# Varying an antibody Fv against a DUF4351 domain-containing protein

The surface this antibody fragment covers centres on a short loop between two helices, where a histidine and two prolines face the binder. Acidic and hydrophobic side chains from the neighbouring helices and the C-terminal segment complete the site. The target is a DUF4351 domain-containing protein from unclassified Candidatus Kentron, and the sequence shown may be one domain of it.

Target: MMSQFARDITKTARQEALREGMRQGMQQGMRQGVQQGMQQGMRQGVQQGMQRGRQEGEAGLLLRLLSYRFHPLPDEITQRIHTADPNTIEAWAARILDAKSLDEVFGE

Starting Fv: VH: EVQLVQSGAEVKKPGESLKISCKGSGYTSTYNWIGWVRQMPGKGLEWMGIIWLSSSETRYSPSFQGQVTISADKSITTAYLQWSSLKASDTAMYYCARSDEGIGFAYWGQGTLVTVSS VL: DIVMTQTPLSSPVTLGQPASISCRSSQSLLYGDVIHLLSWLQQRPGQPPRLLIYDASTRASGVPDRFSGSGAGTDFTLKISRVEAEDVGVYYCMQYVQVPFTFGGGTKVEIK

Structure prediction before any mutation:
């Protein structure tokens, strides 16, 4: 039986590893992959409905990544992402791994 | 370094209006929110609401909705907390706090003591 | 609204001994299936609150490593491995998963 001290240490280490893994995975995914993110969004769309997955592709992925890092987001940001053209979304997505702020993501 | 500087202490009578301020410095992003927190004498912290400087969007705690107004002037990176008619029960310390790119309440102002008495 | 319940209300501790503070939320604080959006704040006597821990377990810049946060779901703990005189104050947990943001009731740490 694991002691309470050992359980506490295990929970903390697991949470740090999960956050670090998410950060590293997002960093690596962003460098390689608006194209890979789009393909993954389409694949998930097949599981949940192909039409929804295509509509959620680039914009939906960007919003999820921004929300993870910068939650909570004002409604303005959600609207801005939904109305941006694909080239603009790709430019923003390319910056998200290295950006320290929303300003840097948007190039402002 | 980020700093939040609040306006000075206030002594007021019931029924008077009041607007206190929280000016940020040392940062350029308006996408972080500024929030207001009340601490009644000898009591804990109560979240009142937040505002994003970028859009002036606000969110209030249900306990404070309609009781106060949160506003901002992003040209001077300042948020405001305002009462139209103060009550003695508004006597408290009021803090502003700011997010830092997803980290809530990362920076805190020094507090503004508001005393409302006849 | 997410209700945050802290225990104990008061934690008198002998200098150099550990302290442990519990925070329980009425709903899971897990955001995006990855991270718990829970912070711990310290308020020393006569001072504004200060961020100690964010994301349940990450120490803010300048916070000594004797402070550690742990927990998941709805149960969270702040530990001070060896309490020092400067650690006297009130400690609050706070969730930022959803608006309205909410605080625990606070735990007073004092030297006995």
């Amino acid at each position: 039986m694991m002691s309470q001290f050992a359980r506490d240490i295990t929970k903390t280490a697991r949470q740090e590893a999960l956050r670090e893994g998410m950060r590293q995975g997002m960093q690596q995914g962003m460098r390689q992959g608006v194209q890979q993110g789009m393909q993954q969004g389409m694949r998930q769309g097949v599981q949940q409905g192909m039409q929804r997955g295509r509509q959620e592709g680039e914009a939906g992925l960007l919003l999820r990544l921004l929300s993870y890092r910068f939650h909570p987001l004002p409604d303005e940001i959600t609207q801005r992402i939904h109305t941006a053209d694909p080239n603009t979304i790709e430019a923003w997505a390319a910056r998200i791994l290295d950006a320290k702020s929303l300003d840097e993501v948007f190039g402002e | 370094e980020v700093q939040l500087v609040q306006s000075g202490a206030e002594v007021k009578k019931p029924g008077e209006s009041l607007k206190i301020s929280c000016k940020g410095s040392g940062y350029t992003s308006t996408y972080n929110w500024i929030g207001w927190v009340r601490q009644m004498p000898g009591k804990g912290l109560e979240w009142m609401g937040i505002i994003w400087l970028s859009s002036s969007e606000t969110r209030y705690s249900p306990s404070f909705q309609g009781q106060v107004t949160i506003s901002a002037d992003k040209s001077i990176t300042t948020a405001y907390l305002q009462w139209s008619s103060l009550k003695a029960s508004d006597t408290a310390m009021y803090y502003c706090a700011r997010s830092d790119e997803g980290i809530g309440f990362a920076y805190w102002g020094q507090g503004t003591l508001v005393t409302v008495s006849s | 609204d997410i209700v945050m319940t802290q225990t104990p209300l008061s934690s008198p501790v002998t200098l150099g001994q550990p302290a442990s503070i519990s925070c329980r939320s009425s709903q899971s604080l897990l955001y995006g299936d990855v991270i718990h959006l829970l912070s711990w704040l310290q308020q020393r006597p006569g001072q504004p609150p200060r961020l100690l821990i964010y994301d349940a377990s990450t120490r803010a810049s300048g916070v000594p490593d004797r402070f550690s946060g742990s927990g998941a779901g709805t149960d969270f703990t702040l530990k001070i491995s060896r309490v020092e005189a400067e650690d006297v104050g009130v400690y609050y947990c706070m969730q930022y998963v959803q608006v309205p943001f909410t605080f625990g009731g606070g735990t007073k740490v004092e030297i006995k």

All structures and outcomes here are computed by a predictive model, not measured, and real binding may differ. Binder residues carry the prefix VH or VL, and residues without one belong to the target. Numbering runs sequentially along each chain and follows no antibody convention. Each round makes replacements in the incumbent, the best design so far, and is judged against it.

## Round 1: VH Thr28Val, VH Glu57Gln and VH Gly102Ser

VH Glu57, in CDR-H2, lies against Pro74 and Asp75 and hydrogen-bonds to the Asp75 backbone. VH Thr28 in CDR-H1 grazes Asp103, and VH Gly102 in CDR-H3 skims Arg69, Phe70 and His71.

The variant ranks lower and is set aside. It has no reliable pose, and the cost cannot be assigned to any one replacement.

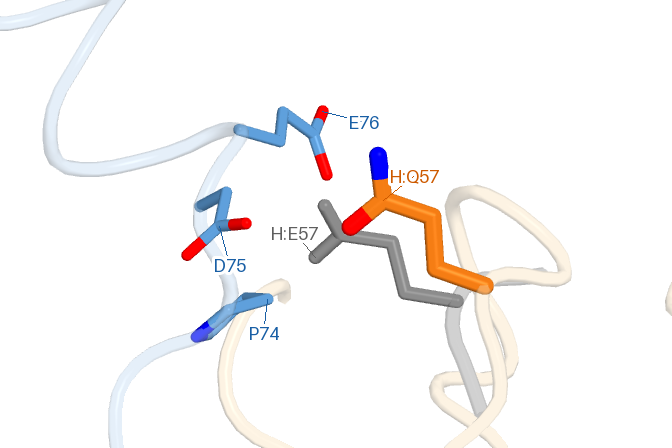
VH Glu57Gln is overlaid on the earlier pose near Pro74, Asp75 and Glu76, with the old side chain gray, the new one orange and target residues blue. In every panel, a dashed line is a polar contact in that particular model; the text counts only contacts that most of the models share.

## Round 2: VH Glu57Lys

In bonding to the backbone of Asp75, VH Glu57 sits close to that residue's negative side chain. Lysine reverses the binder's charge here.

Computed binding goes down, and the variant cannot be placed with confidence. A plausible reason is that lysine cannot accept a hydrogen bond from the backbone, and that this outweighs any relief of charge repulsion.

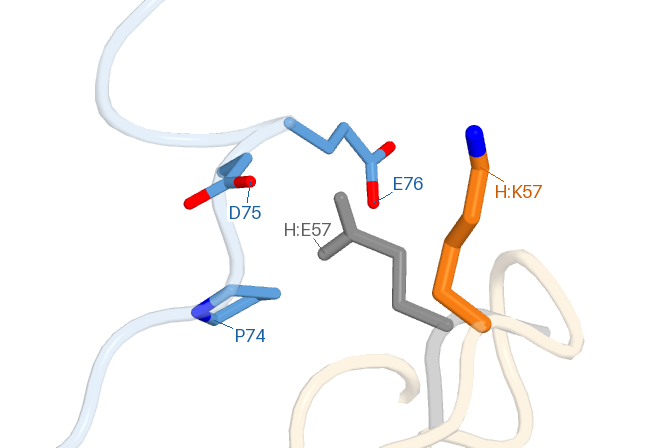
VH Glu57Lys is overlaid on the earlier pose beside Pro74, Asp75 and Glu76.

## Round 3: VL Tyr31Leu

VL Tyr31, in CDR-L1, rests against Ser67, Tyr68 and His71 and hydrogen-bonds to His71. Leucine is hydrophobic but has neither ring nor hydroxyl.

The replacement is predicted to be neutral, and the incumbent stays. Tyrosine may be dispensable here, although the pose is too uncertain to show what leucine does instead.

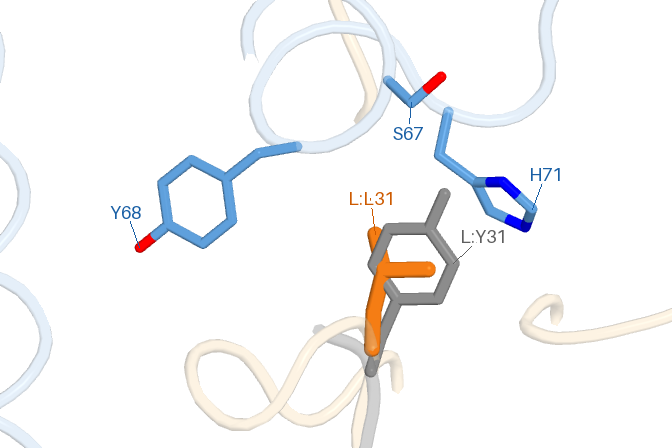
VL Tyr31Leu is overlaid on the earlier pose with Ser67, Tyr68 and His71.

## Round 4: VL Ser57Thr

VL Ser57, in CDR-L2, makes no consistent contact with the target. Threonine adds a methyl group.

The variant ranks about the same and is not kept. Threonine also finds no lasting partner, which probably explains the indifference, though the pose moves and VL Ile35 leaves Tyr68.

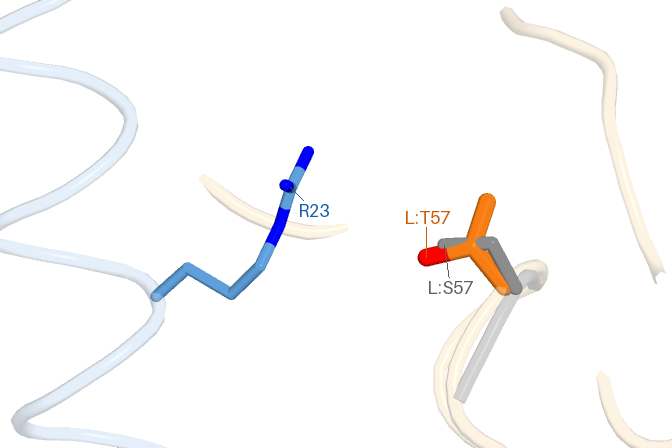
VL Ser57Thr is shown with Arg23, the old binder superimposed on the new pose.

## Round 5: VH Glu101Asn and VL Val34Ile

VH Glu101, in CDR-H3, contacts Phe70 and Ser101 and hydrogen-bonds to the Leu102 backbone. VL Val34, in CDR-L1, touches Met22 and Tyr68.

Computed binding goes up, and both replacements enter the incumbent. In a shifted pose, VH Asn101 keeps the same packing partners but bonds to the Lys100 backbone. VL Ile34 retains only Tyr68, which VL Ile35 no longer packs against. A neutral amide may suit a patch near Asp103 better than an acid does, but the two replacements are not tested separately.

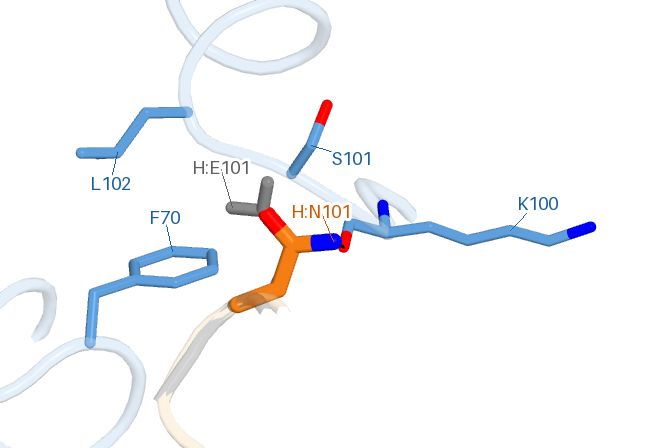
VH Glu101Asn is shown with Phe70, Lys100, Ser101 and Leu102, the old binder superimposed on the new pose.

## Round 6: VH Glu57Val, VL Ile35Trp and VL His36Gln

VH Glu57 now bonds to the backbones of both Asp75 and Glu76. In CDR-L1, VL Ile35 leans on Met30, while VL His36 has no regular target partner.

This combination ranks far lower and yields no dependable pose. Valine cannot make the glutamate's side-chain hydrogen bonds, a likely cost, but the VL replacements may contribute.

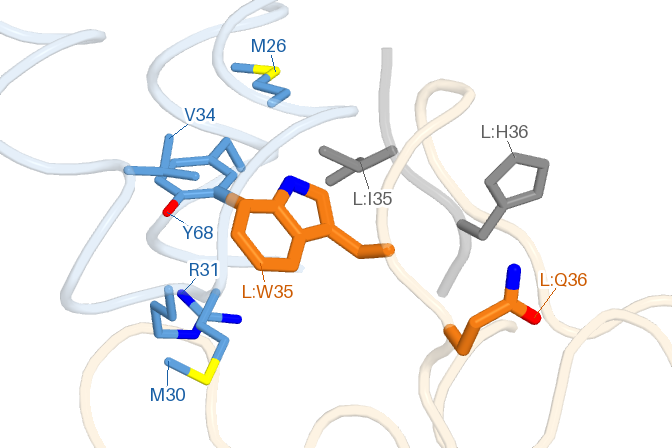
VL Ile35Trp and VL His36Gln are drawn with target Met26, Met30, Arg31, Val34 and Tyr68.

## Round 7: VH Glu57Asp

Aspartate preserves the carboxylate that VH Glu57 presents to the Asp75 and Glu76 backbones, on a chain one methylene shorter.

The replacement is predicted to be deleterious. VH Asp57 still meets Pro74 and Asp75 and bonds to the Asp75 backbone, but the Glu76 bond is gone and the like charges remain close. Together with the lysine result, this suggests that the position needs a hydrogen-bond acceptor with enough reach.

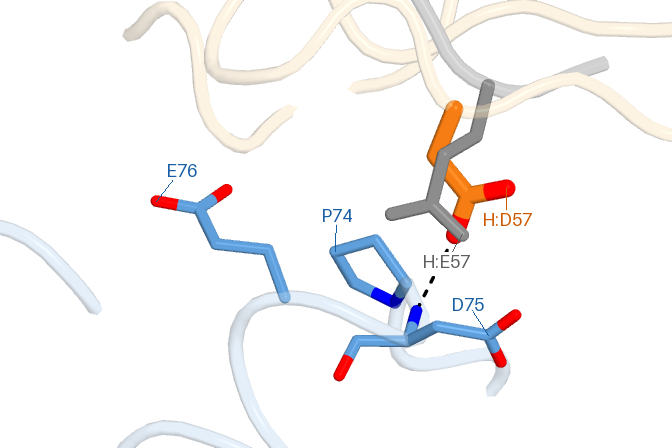
VH Glu57Asp appears beside Pro74, Asp75 and Glu76.

## Round 8: VH Ser55Asn and VH Glu57Ser

Both positions lie in CDR-H2, facing the start of a target helix. VH Ser55 sits against Glu76, and VH Glu57 holds the backbone of Asp75 and Glu76.

Computed binding goes down sharply, with no trustworthy pose. Serine is probably too short to stand in for glutamate, though the larger residue at VH position 55 could also matter.

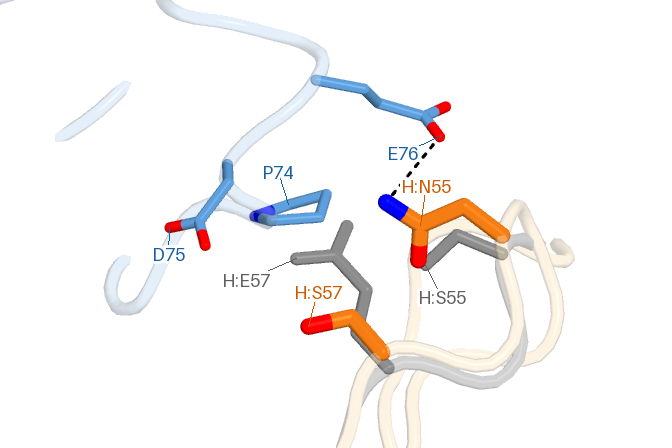
VH Glu57Ser and VH Ser55Asn are shown with Pro74, Asp75 and Glu76.

## Round 9: VH Tyr31Trp, VL Ile34Val and VL Val97Leu

VH Tyr31, in CDR-H1, nestles among Ile77, Leu102, Asp103 and Phe106 and hydrogen-bonds to Arg80 and Glu108. VL Ile34 touches Tyr68, and VL Val97 in CDR-L3 bonds to His71 through its own backbone.

The set is predicted to be strongly deleterious, and its contacts cannot be read reliably. Tryptophan is bulkier than tyrosine and lacks the hydroxyl, so it may fit this pocket poorly, but its effect is not isolated.

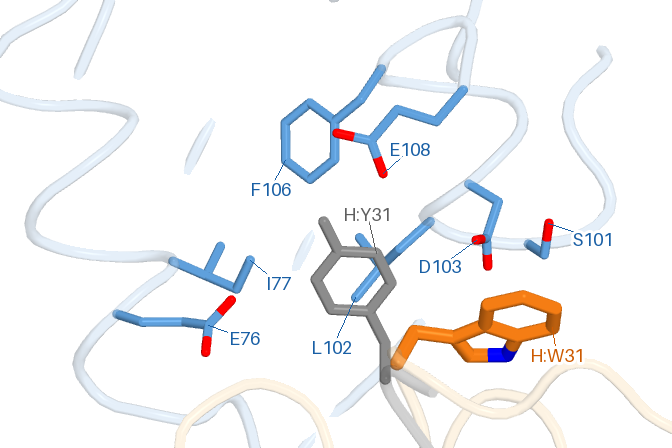
VH Tyr31Trp is overlaid on the earlier pose among residues including Ile77, Leu102, Asp103, Phe106 and Glu108.

## Round 10: VH Glu57Ser and VL Tyr31Phe

VH Glu57 bonds to the Asp75 and Glu76 backbones. VL Tyr31 bonds to His71 while lying against it, Ser67 and Tyr68.

The variant ranks far lower, without a convincing pose. Because leucine is tolerated at VL position 31, losing the hydroxyl alone seems an insufficient explanation, and suspicion falls more on VH Glu57Ser.

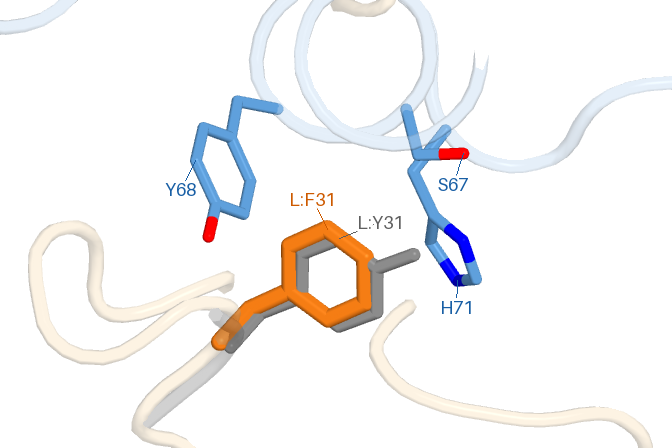
VL Tyr31Phe is overlaid on the earlier pose near Ser67, Tyr68 and His71.

## Round 11: VH Gly102Asn

In the incumbent, VH Gly102 makes a backbone hydrogen bond to target Arg31. Asparagine gives this CDR-H3 position a small polar side chain.

The replacement is predicted to be beneficial and is carried forward. The pose adjusts, and VH Asn102 lies against Arg69 and Phe70, bonds to the Tyr68 backbone and forms a backbone-to-backbone bond with Arg69. These contacts at the end of a target helix probably account for the gain in this setting.

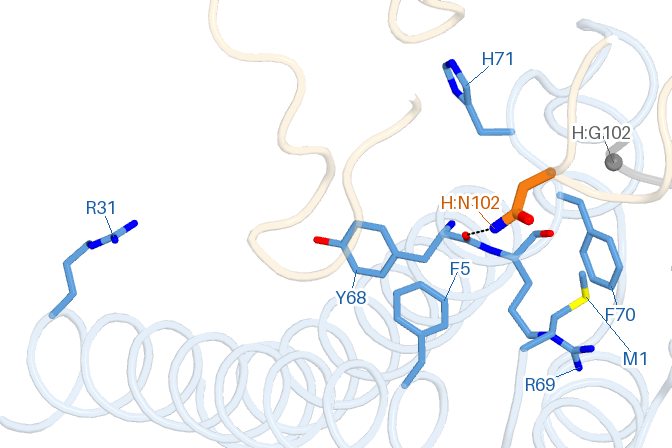
VH Gly102Asn is drawn with target residues including Arg31, Tyr68, Arg69, Phe70 and His71.

## Round 12: VL Tyr31Thr and VL Ile35Trp

VL Tyr31 covers Ser67, Tyr68 and His71, whereas VL Ile35 only brushes Tyr68. One side chain shrinks as the other grows.

Computed binding goes down. VL Thr31 makes no stable contact, while VL Trp35 reaches Phe5 and Tyr68 and VH Trp33 gains a bond to the His71 backbone. The additions apparently fail to offset what is lost at VL position 31, although the new tryptophan may carry its own cost.

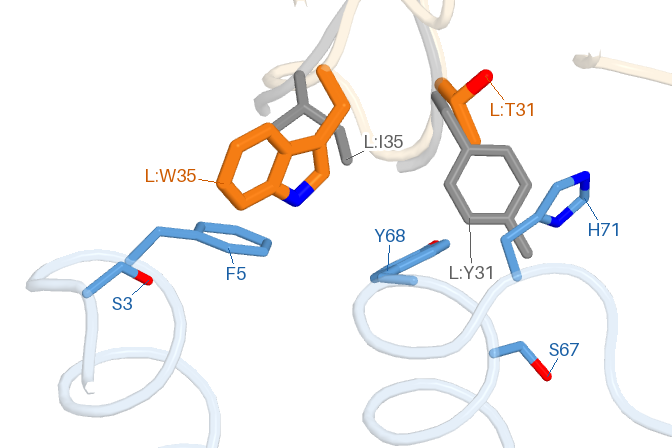
VL Ile35Trp and VL Tyr31Thr appear with Ser3, Phe5, Ser67, Tyr68 and His71.

## Round 13: VH Tyr31Asn, VH Ser54Lys and VH Asn102Phe

VH Tyr31 occupies the pocket around Ile77, Leu102 and Phe106. VH Ser54, in CDR-H2, hydrogen-bonds to Glu76, and VH Asn102 bonds to the Tyr68 and Arg69 backbones.

The result ranks far lower. In an altered pose, VH Asn31 bonds to Asp103 and Glu108 but gives up Ile77, Phe106 and Arg80. VH Lys54 forms salt bridges with Glu76 and Glu108, yet approaches the positive Arg80. VH Phe102 keeps the packing without the hydrogen bonds, and VH Asn101 loses Phe70 and Lys100. The salt bridges seem unable to repay these combined losses.

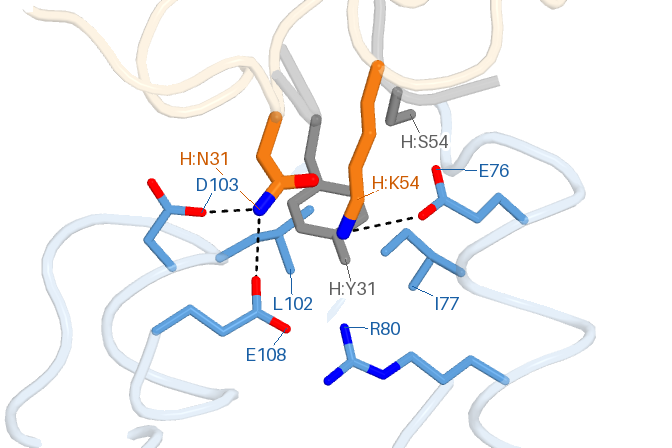
VH Tyr31Asn and VH Ser54Lys are shown with Glu76, Ile77, Arg80, Leu102, Asp103 and Glu108, the old binder superimposed on the new pose.

## Round 14: VH Ile50Leu, VH Ser99Glu and VL Tyr31His

VH Ile50, in CDR-H2, just reaches Pro72, and VH Ser99, in CDR-H3, has no persistent contact. VL Tyr31 lies on Ser67, Tyr68 and His71 and bonds to the last.

The variant ranks higher and becomes the incumbent. VL His31 bonds to the Ser67 backbone while resting on Tyr68 and His71. VH Leu50 grazes Pro72, and VH Glu99 grazes His71 and Pro72.

As the pose shifts, VH Trp33 gains Pro74 and a bond to the Pro72 backbone, and VH Trp52 trades its Pro72 contact for a bond to Glu76. VH Tyr31 loses its Asp103 packing and Glu108 bond. The benefit may come from this overall reseating, and no single replacement can claim it.

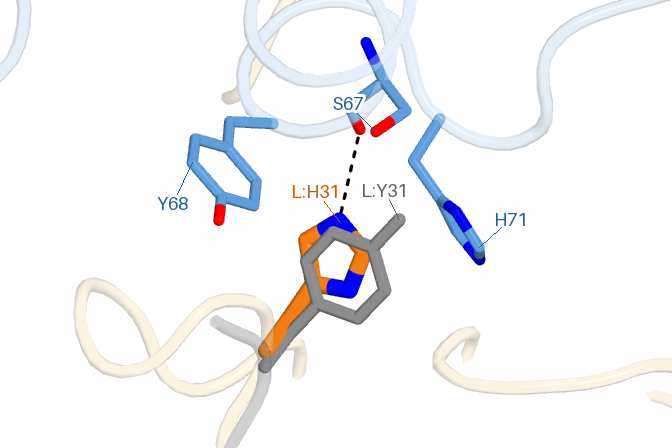
VL Tyr31His is shown with Ser67, Tyr68 and His71, the old binder superimposed on the new pose.

## Round 15: VL His31Tyr and VL Val97Leu

VL His31 engages the Ser67 backbone, Tyr68 and His71, and the main chain of VL Val97 bonds to His71.

Computed binding goes down steeply, leaving the pose unresolved. Both variants containing VL Leu97 fare very poorly, hinting that leucine disturbs the backbone contact, but it is never tested alone and removing the histidine may also hurt.

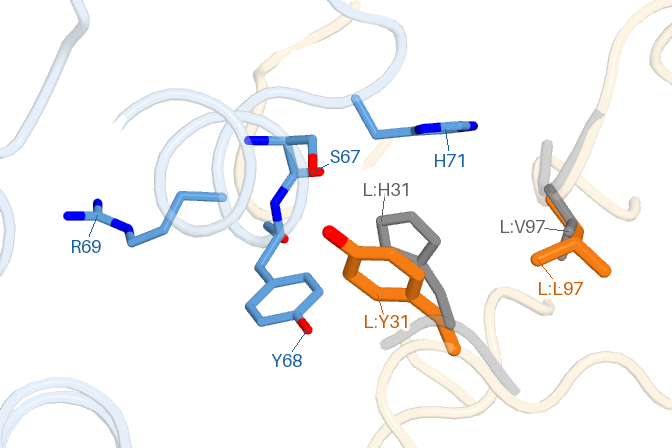
VL His31Tyr and VL Val97Leu are overlaid on the earlier pose with Ser67, Tyr68, Arg69 and His71.

## Round 16: VH Glu99Asn and VL Leu37Gln

VH Glu99 lightly touches His71 and Pro72, and VL Leu37, in CDR-L1, presses against His71.

The pair is predicted to be strongly deleterious. VH Asn99 has no steady partner, and VL Gln37 scarcely reaches His71. The contacts that VH Trp33 and VH Trp52 gain in round 14 disappear, while older ones of VH Tyr31 and VH Trp52 return. One or both replaced residues may therefore support the incumbent's seating.

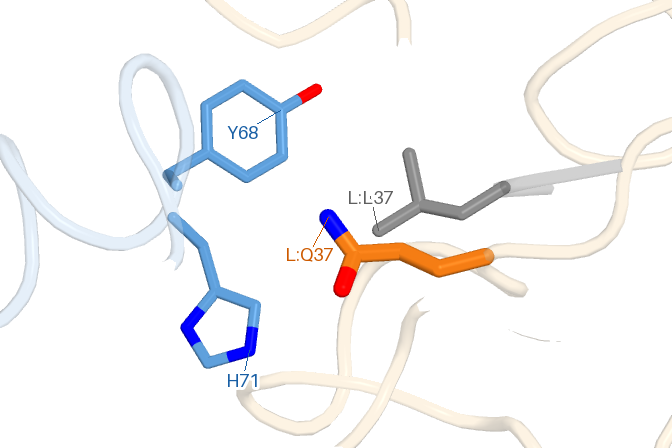
VL Leu37Gln appears beside Tyr68 and His71.

## Round 17: VH Asn102Gly

In the present pose, VH Asn102 simply rests against Arg69, without its earlier hydrogen bonds. Glycine restores the starting residue.

Computed binding is essentially unchanged, so the incumbent keeps asparagine. Glycine only skims Arg69, the pose moves, and VH Asn101 loses its Lys100 bond. The contrast with round 11 suggests that asparagine helps when the pose lets it bond to the target backbone.

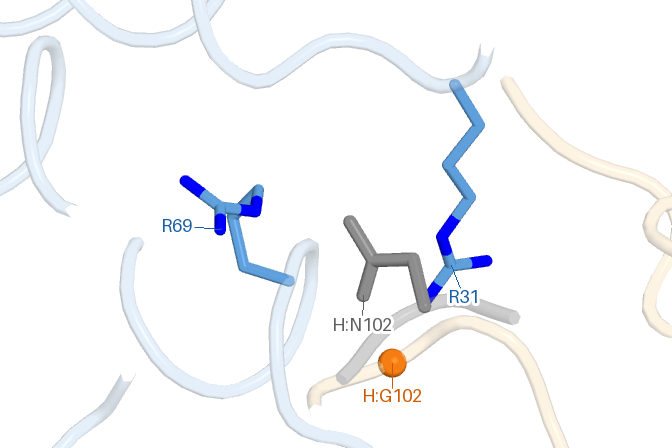
VH Asn102Gly is shown with target Arg31 and Arg69, the old binder superimposed on the new pose.

## Round 18: VH Ser55Asn, VH Asn101Ser and VH Ile103Lys

VH Ser55 touches Glu76, VH Asn101 bonds to the Lys100 backbone, and VH Ile103 in CDR-H3 has no consistent target contact.

The variant ranks lower and is not kept. VH Asn55 still touches Glu76, VH Ser101 meets Phe70 and Ser101 of the target without the Lys100 bond, and VH Lys103 finds no partner. VH Arg59 exchanges its Leu73 backbone bond for a salt bridge with Asp75, and VL Tyr96 loses its backbone bond to His71. The lost hydrogen bonds may explain the decline, though the responsible replacement is unclear.

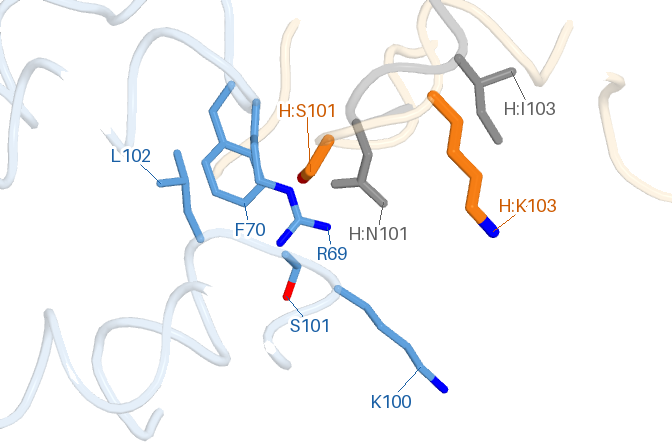
VH Asn101Ser and VH Ile103Lys are drawn with target Arg69, Phe70, Lys100, Ser101 and Leu102.

## The resulting design

The best design is the incumbent from round 14. It carries VH Ile50Leu, VH Ser99Glu, VH Glu101Asn, VH Gly102Asn, VL Tyr31His and VL Val34Ile. It ranks far higher than the start, and its interface is predicted with moderate confidence.

Final Fv: VH: EVQLVQSGAEVKKPGESLKISCKGSGYTSTYNWIGWVRQMPGKGLEWMGLIWLSSSETRYSPSFQGQVTISADKSITTAYLQWSSLKASDTAMYYCAREDNNIGFAYWGQGTLVTVSS VL: DIVMTQTPLSSPVTLGQPASISCRSSQSLLHGDIIHLLSWLQQRPGQPPRLLIYDASTRASGVPDRFSGSGAGTDFTLKISRVEAEDVGVYYCMQYVQVPFTFGGGTKVEIK

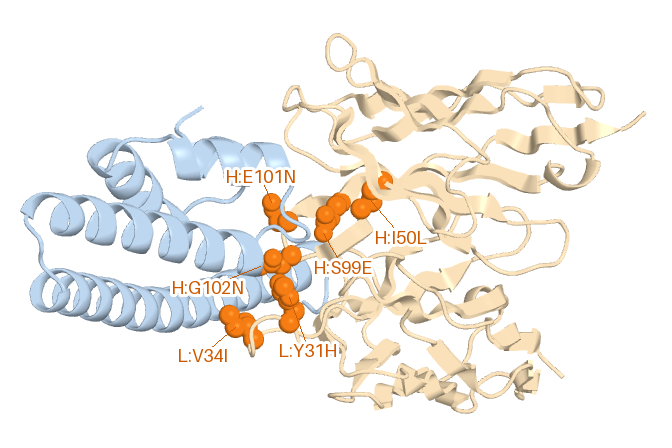
The final complex is shown with the target pale blue, the binder pale orange and side chains that differ from the start as orange spheres.

## What this target wants from a binder

The predictions favor a binder that encloses the His71–Pro74 loop. His71 is held by VL His31, the aliphatic VL Leu37 and the backbones of VL Tyr96 and VL Val97. The prolines meet the aromatic VH Trp33, VH Trp52 and VL Phe101, none of which is varied here. Alongside, VL Ile34 covers Tyr68, and VH Tyr31 supplies a ring for Ile77, Leu102 and Phe106 and a hydrogen bond to Arg80.

They also favor polar side chains that reach the target's backbone. The clearest case is glutamate at VH position 57, which outranks aspartate and lysine despite its acidic neighbours. Histidine at VL position 31 and asparagine at VH position 101 fit the pattern, although their gains come with other replacements, as does that of VH Glu99. Asparagine at VH position 102 helps in one setting and is neutral in another. Small serines at VH positions 54 and 55 face Glu76.

The predictions argue against shortening VH Glu57 or reversing its charge. More tentatively, since the evidence comes from combined replacements, they disfavor replacing VH Tyr31, enlarging VL Val97, making VL Leu37 polar, and gaining salt bridges at the expense of packing and backbone hydrogen bonds.